Client: The target is a bacterial DUF5615 domain-containing protein: MNFLADENIDRQIVETLRDQGNNVIYIPEINPGINDEKVLEIAKENKAILITSDKDFGELVFRRKLISTGVILIRLHGYSTKRKQIIISDFLSNHSSEIENSFSVITKDNIRIRYRID
The starting nanobody is: QVQLQESGGGLVQAGGSLRLSCAASGRTFYAFNYGWFRQAPGKEREFVATINSGGGSTYYTDSVKGRFTISRDNAKNTVYLQMNSLKPDDTAVYYCAAASLFGNYATRPEDYSYWGQGTQVTVSS

Consultant: All structures and binding changes here are computed predictions, with nothing measured.

Client: Numbering each chain sequentially, take the nanobody mutation S100Y. Briefly, what does it do to binding?

Consultant: It is predicted to impair it severely. S100, in CDR3, hydrogen bonds to N46 on a target helix. With tyrosine there, no reliable complex emerges. Its hydroxyl sits at the far end of a ring, probably too far out to replace serine's.

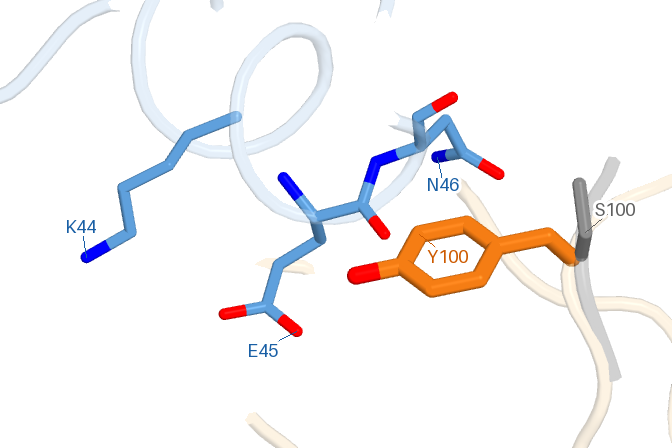
S100Y overlaid on the earlier pose near target K44, E45 and N46, with the old side chain gray, the new one orange and target residues blue. The close-ups each come from a single predicted structure, whose polar contacts are dashed; the description keeps to bonds found in a majority of the models.

Client: What is the net effect when the running best is given F102Y?

Consultant: A large predicted loss in binding. F102, also in CDR3, rests against target N2, N23, V24, I25, N46 and A48, a patch formed mostly by strands. The variant cannot be placed with confidence. Only a hydroxyl is added, so the site may lack room or a partner for a polar ring tip.

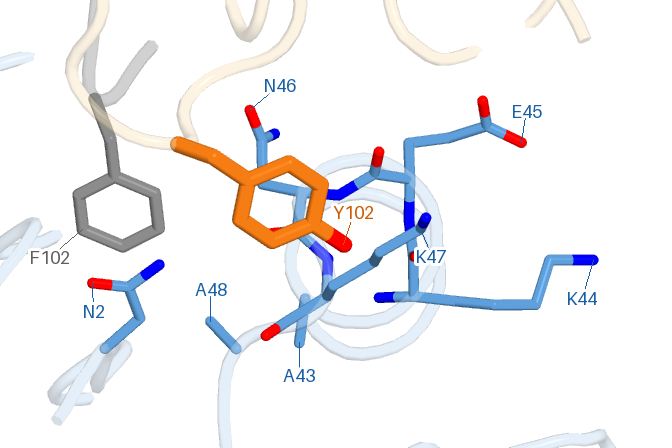
F102Y overlaid on the earlier pose near target N2, N46 and A48.

Client: Would the nanobody bind better or worse after L101I?

Consultant: Much worse, by prediction. CDR3's L101 lies against target I25 and N46, and its backbone hydrogen bonds to N46. Isoleucine leaves the binding arrangement uncertain. It is just as hydrophobic but branches nearer the backbone, which suggests that shape matters here.

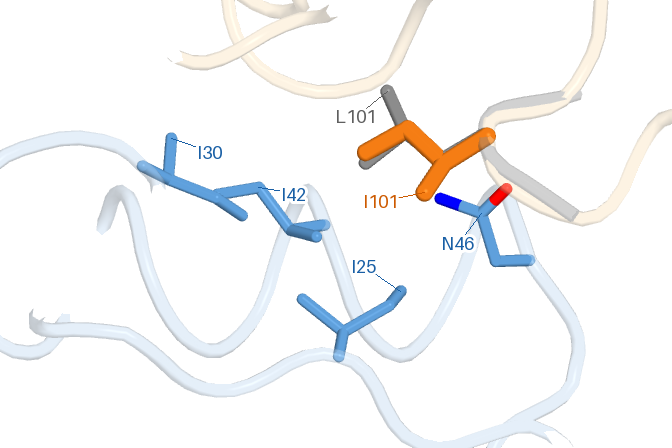
L101I beside target I25, I30, I42 and N46.

Client: Would A31N likely compromise the hold on the target?

Consultant: Yes, the hold is expected to weaken greatly. The nanobody's A31, in CDR1, nestles against target I42 and E45, with a backbone hydrogen bond to N46. Asparagine yields no dependable pose, perhaps because a larger, polar group cannot fit so close to the helix.

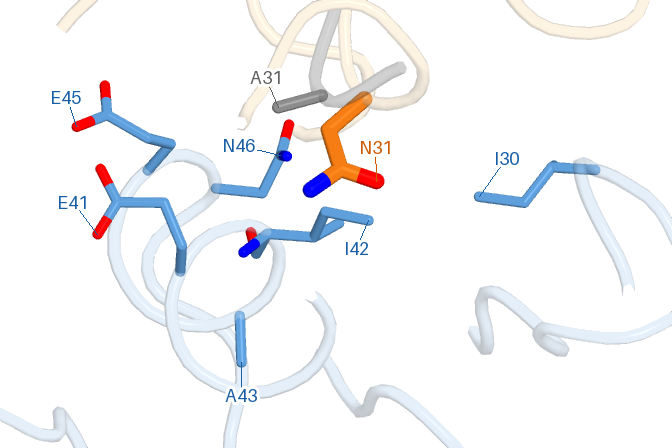
A31N overlaid on the earlier pose near target I42, E45 and N46.

Client: Is binding impaired by F102S?

Consultant: Yes, heavily, in the prediction. Serine is too small to cover the surface that phenylalanine spans around target V24, I25 and A48, and no convincing complex forms. That nonpolar cover seems to be an anchor.

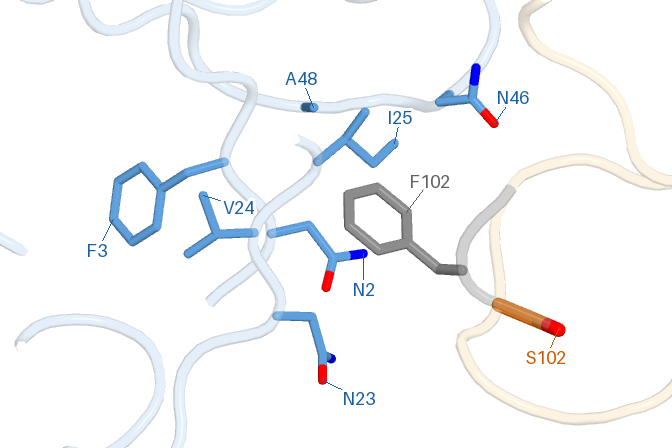
F102S overlaid on the earlier pose near target N23, V24, I25 and A48.

Client: What happens when the nanobody carries S100F?

Consultant: Predicted binding deteriorates sharply, again without a settled pose. Phenylalanine cannot make serine's hydrogen bond to target N46. Since tyrosine fares similarly, a ring is probably too bulky here, with or without a hydroxyl.

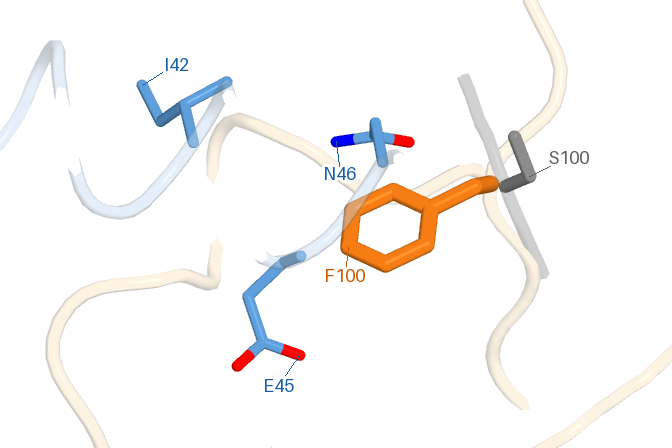
S100F overlaid on the earlier pose near target I42, E45 and N46.

Client: Briefly, F102W and binding?

Consultant: Predicted to impair it, though less than the other replacements so far. Tryptophan keeps phenylalanine's contacts and adds a hydrogen bond to the backbone of target N46, while the nanobody's Y114 gains one to target E45. However, S100 loses its bond to N46. The larger ring may fit only by disturbing its neighbours.

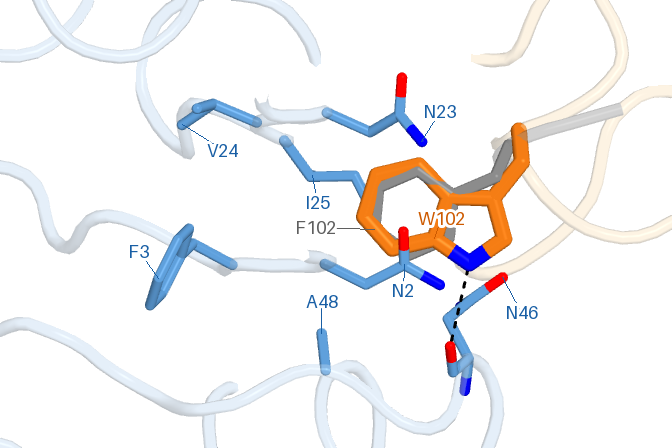
F102W beside target N2, N23, V24, I25, N46 and A48.

Client: What is the net effect of S53P?

Consultant: No net effect on binding is predicted. S53, in CDR2, only grazes target I30. Proline sits against it more fully, and the nanobody's G54 forms a backbone-to-backbone hydrogen bond with it. These additions bring no evident benefit, so the starting design remains the running best.

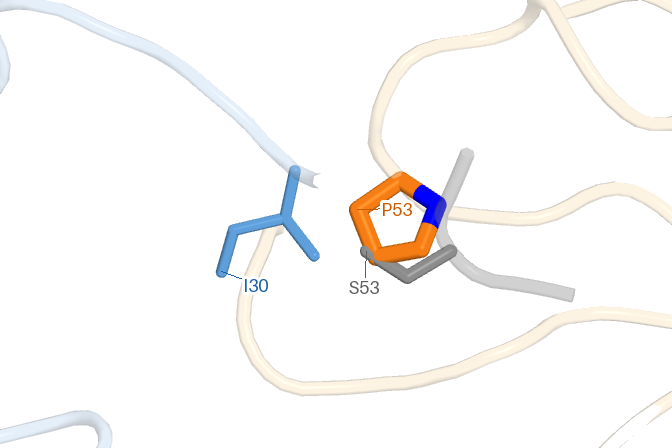
S53P beside target I30.

Client: Would binding be better or worse with Y30S and L101N together?

Consultant: Far worse, the prediction says. The nanobody's Y30, in CDR1, leans on target N31, K38 and I42, and serine removes that ring. Asparagine puts a polar amide where L101 meets target I25. The pair gives no trustworthy pose, and either mutation, or both, could be responsible.

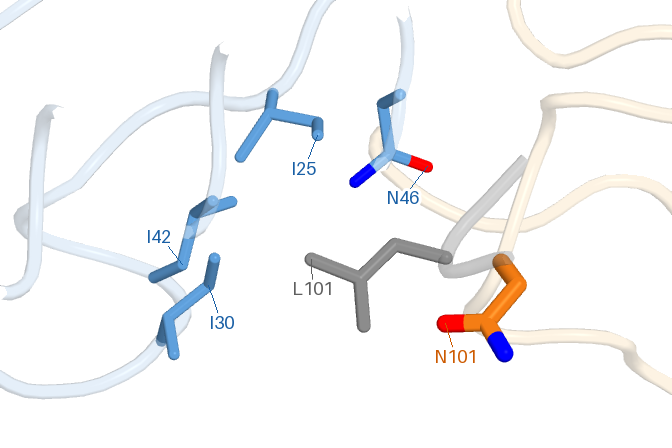
L101N, one of the two mutations, beside target I25, I30, I42 and N46.

Client: Would F102K likely compromise the hold?

Consultant: Yes, a large loss is predicted, with no clear placement on the target. Lysine has length, but it trades a flat ring for a flexible, charged chain. The patch around target V24 and I25 apparently favors an aromatic face of phenylalanine's particular size and polarity.

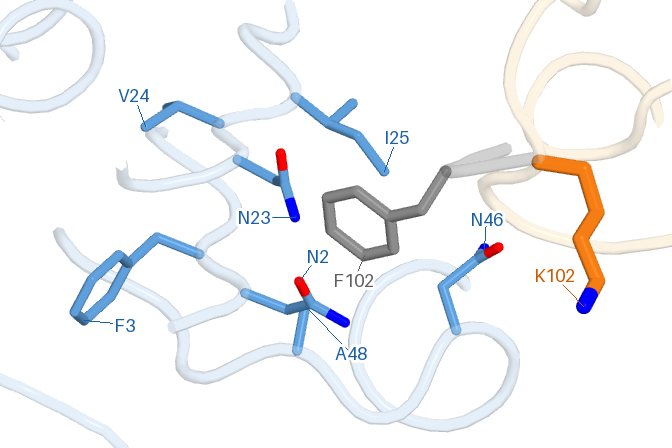
F102K overlaid on the earlier pose near target N23, V24, I25 and A48.

Client: Does L101D impair binding?

Consultant: Yes, the computed loss is large and the pose unresolved. Aspartate branches where leucine does, but burying its charge against target I25 would be costly. Taken with isoleucine, this suggests the position needs both leucine's shape and its nonpolar character.

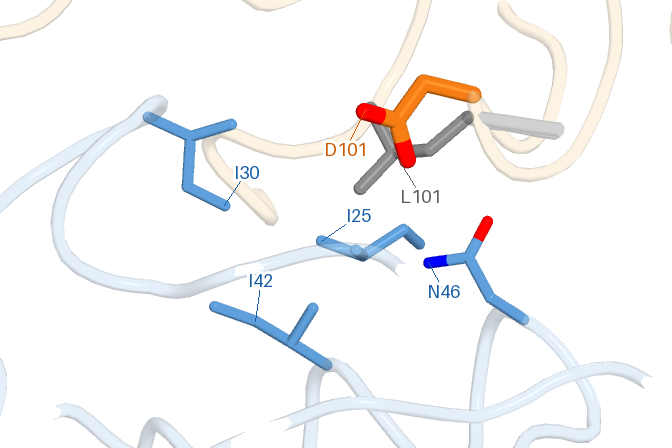
L101D overlaid on the earlier pose near target I25, I30, I42 and N46.

Client: What happens to binding with Y30E?

Consultant: It is predicted to improve, making this the running best. Tyrosine lay against target N31, K38 and I42; glutamate instead touches target I30 and I34 and hydrogen bonds to N31. Nearby, the nanobody's R27 forms a salt bridge with target E45, and its T28 meets K38 and hydrogen bonds to E41. The backbone bond from nanobody Q1 to E45 disappears. Shedding the ring may let CDR1 settle into a better polar fit along the helix.

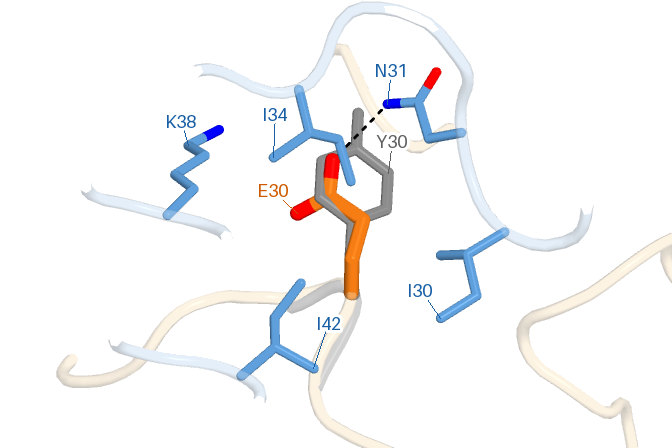
Y30E beside target I30, N31, I34, K38 and I42.

Client: Briefly, what about adding G103N and S113K?

Consultant: Together they improve predicted binding, and both join Y30E in the running best. Neither CDR3 position had a lasting target contact, and N103 still has none. K113 makes a salt bridge with target E45 and a hydrogen bond to its backbone. The nanobody's R27 gives up its bridge to E45, and its E30 leaves target I34. Pairing lysine with that acid is a plausible explanation, but the trial cannot separate the two mutations.

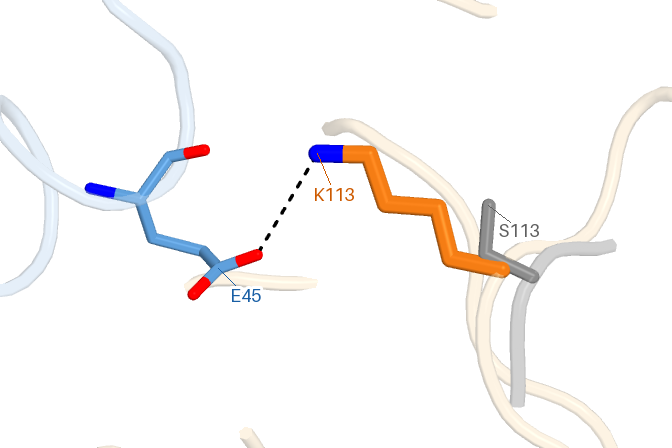
S113K, one of the two mutations, beside target E45.

Client: What is the net effect of A31V with G54T?

Consultant: A large net loss in predicted binding. Valine keeps alanine's contacts and also reaches target E41. In CDR2, G54 brushed target E29 and I30, whereas threonine presses on E29. The nanobody's R27 gains salt bridges to E41 and E45, but its E30 loses one that the running best makes with target K38. Its F102 also slips off target V24, and Y114 loses its bond to E45. Added bulk may shift the whole nanobody, though neither mutation can be singled out.

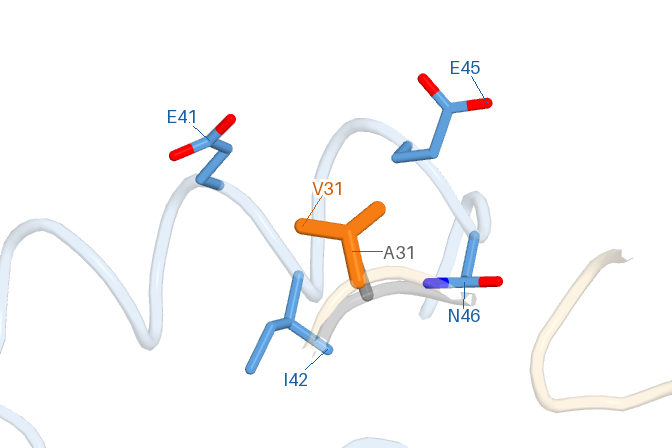
A31V, one of the two mutations, beside target E41, I42, E45 and N46.

Client: Better or worse after E30Y, which restores the original residue?

Consultant: Worse, as modelled. Tyrosine keeps the contact with target I30 and the hydrogen bond to N31, and lies against K38 and I42, but it cannot form glutamate's salt bridge with K38. The nanobody's T28 also comes off K38. Although Q1 regains its bond to target E45 and R27 pairs with E41, the charge match with K38 seems to be worth more.

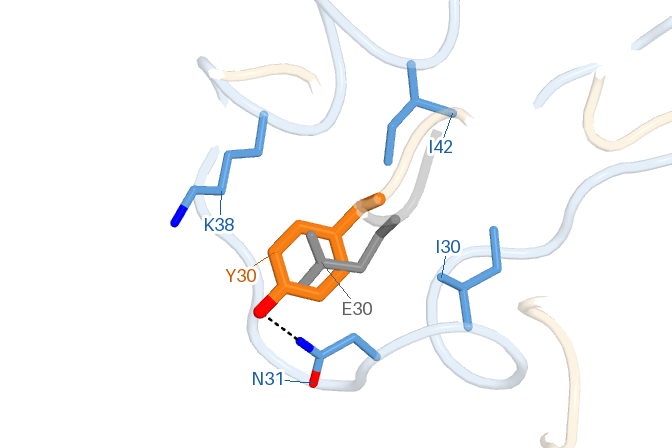
E30Y beside target I30, N31, K38 and I42.

Client: Would A31L likely compromise the hold?

Consultant: Yes, drastically, according to the prediction, and no credible pose remains. Leucine ought to suit target I42 chemically, yet it fares like asparagine. Size is therefore the likelier problem: alanine may be what lets the nanobody's backbone get close enough to bond with target N46.

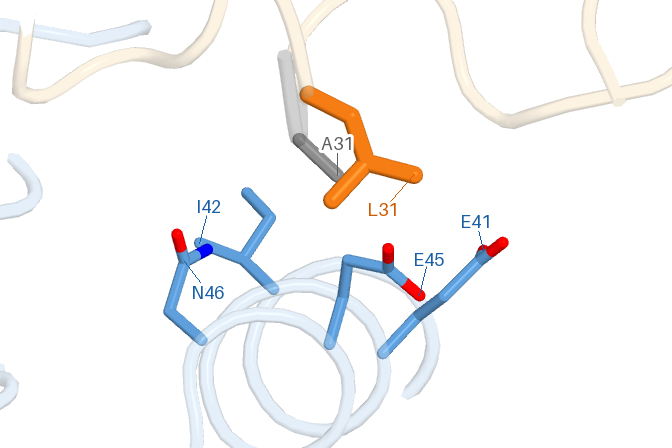
A31L beside target E41, I42, E45 and N46.

Client: Is binding impaired by S53G?

Consultant: No, predicted binding is enhanced, and the mutation enters the running best. Like serine, glycine only skims target E29 and I30. The gains lie elsewhere: the nanobody's framework residue N74 hydrogen bonds to the backbone of target I30 and touches N31, and R27 recovers its salt bridge with E45. Glycine may let CDR2 adjust so that N74 can approach, a freedom proline would not offer.

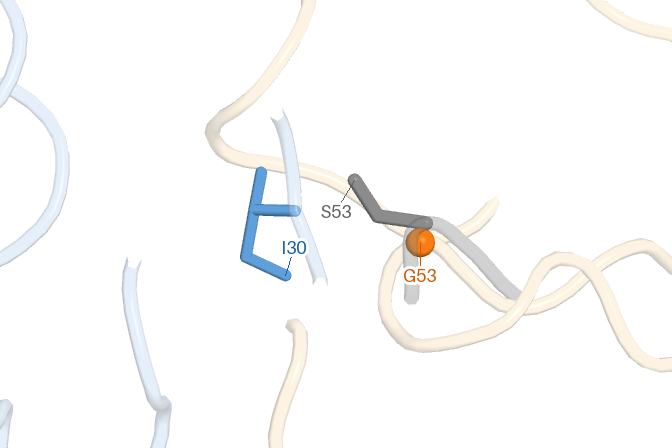
S53G beside target I30.

Client: What happens when the nanobody carries E30F?

Consultant: Expected binding deteriorates greatly. Phenylalanine rests on target N31, K38 and I42, but loses glutamate's hydrogen bond to N31, its salt bridge with K38 and its contact with I30. The nanobody's T28 loses its contact with K38 and its bond to E41. R27 swaps target E45 for E37 and E41, and Q1 bonds to E45 again. Tyrosine kept the N31 bond and cost less, which suggests that both hydrogen bonding and charge count here.

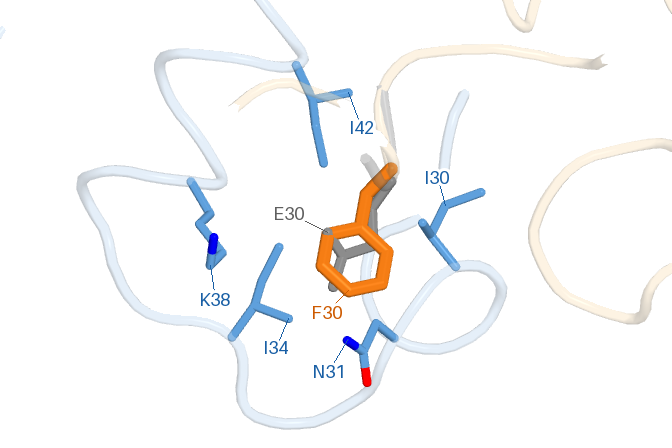
E30F beside target I30, N31, I34, K38 and I42.

Client: Which design is best overall?

Consultant: The one carrying Y30E, S53G, G103N and S113K. It has a confidently modelled interface and is predicted to bind far better than the start.
Its sequence is: QVQLQESGGGLVQAGGSLRLSCAASGRTFEAFNYGWFRQAPGKEREFVATINGGGGSTYYTDSVKGRFTISRDNAKNTVYLQMNSLKPDDTAVYYCAAASLFNNYATRPEDYKYWGQGTQVTVSS

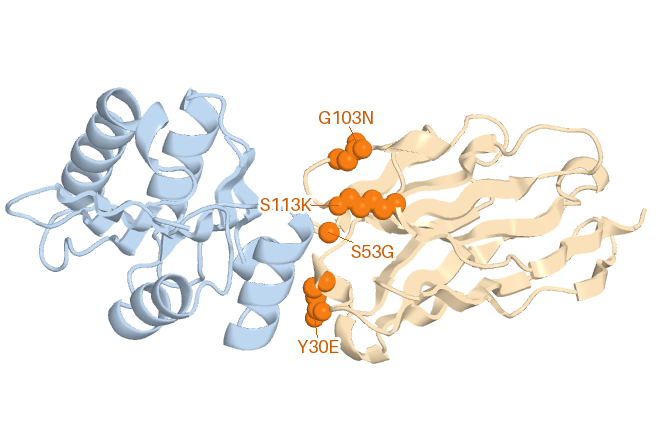
The final complex, with the target pale blue, the nanobody pale orange and side chains that differ from the start as orange spheres.

Client: What does this target want from a binder?

Consultant: The predictions favor a closely fitted core around target N46. On the nanobody, that means a small alanine at 31, a hydrogen-bonding serine at 100, leucine at 101 against target I25, and phenylalanine at 102 covering the neighbouring strands.

Around that core, they favor complementary polar groups. Glutamate at nanobody position 30 serves target N31 and K38, and T28 bonds to target E41. R27 and K113 both pair with target E45, although K113 is only assessed together with N103. Glycine at 53 appears to help the framework reach target I30 and N31.

They disfavor extra bulk at nanobody position 31, rings at 100 or in place of E30, and charge or altered shape at 101 and 102, where even near relatives of the original residues are predicted to weaken binding.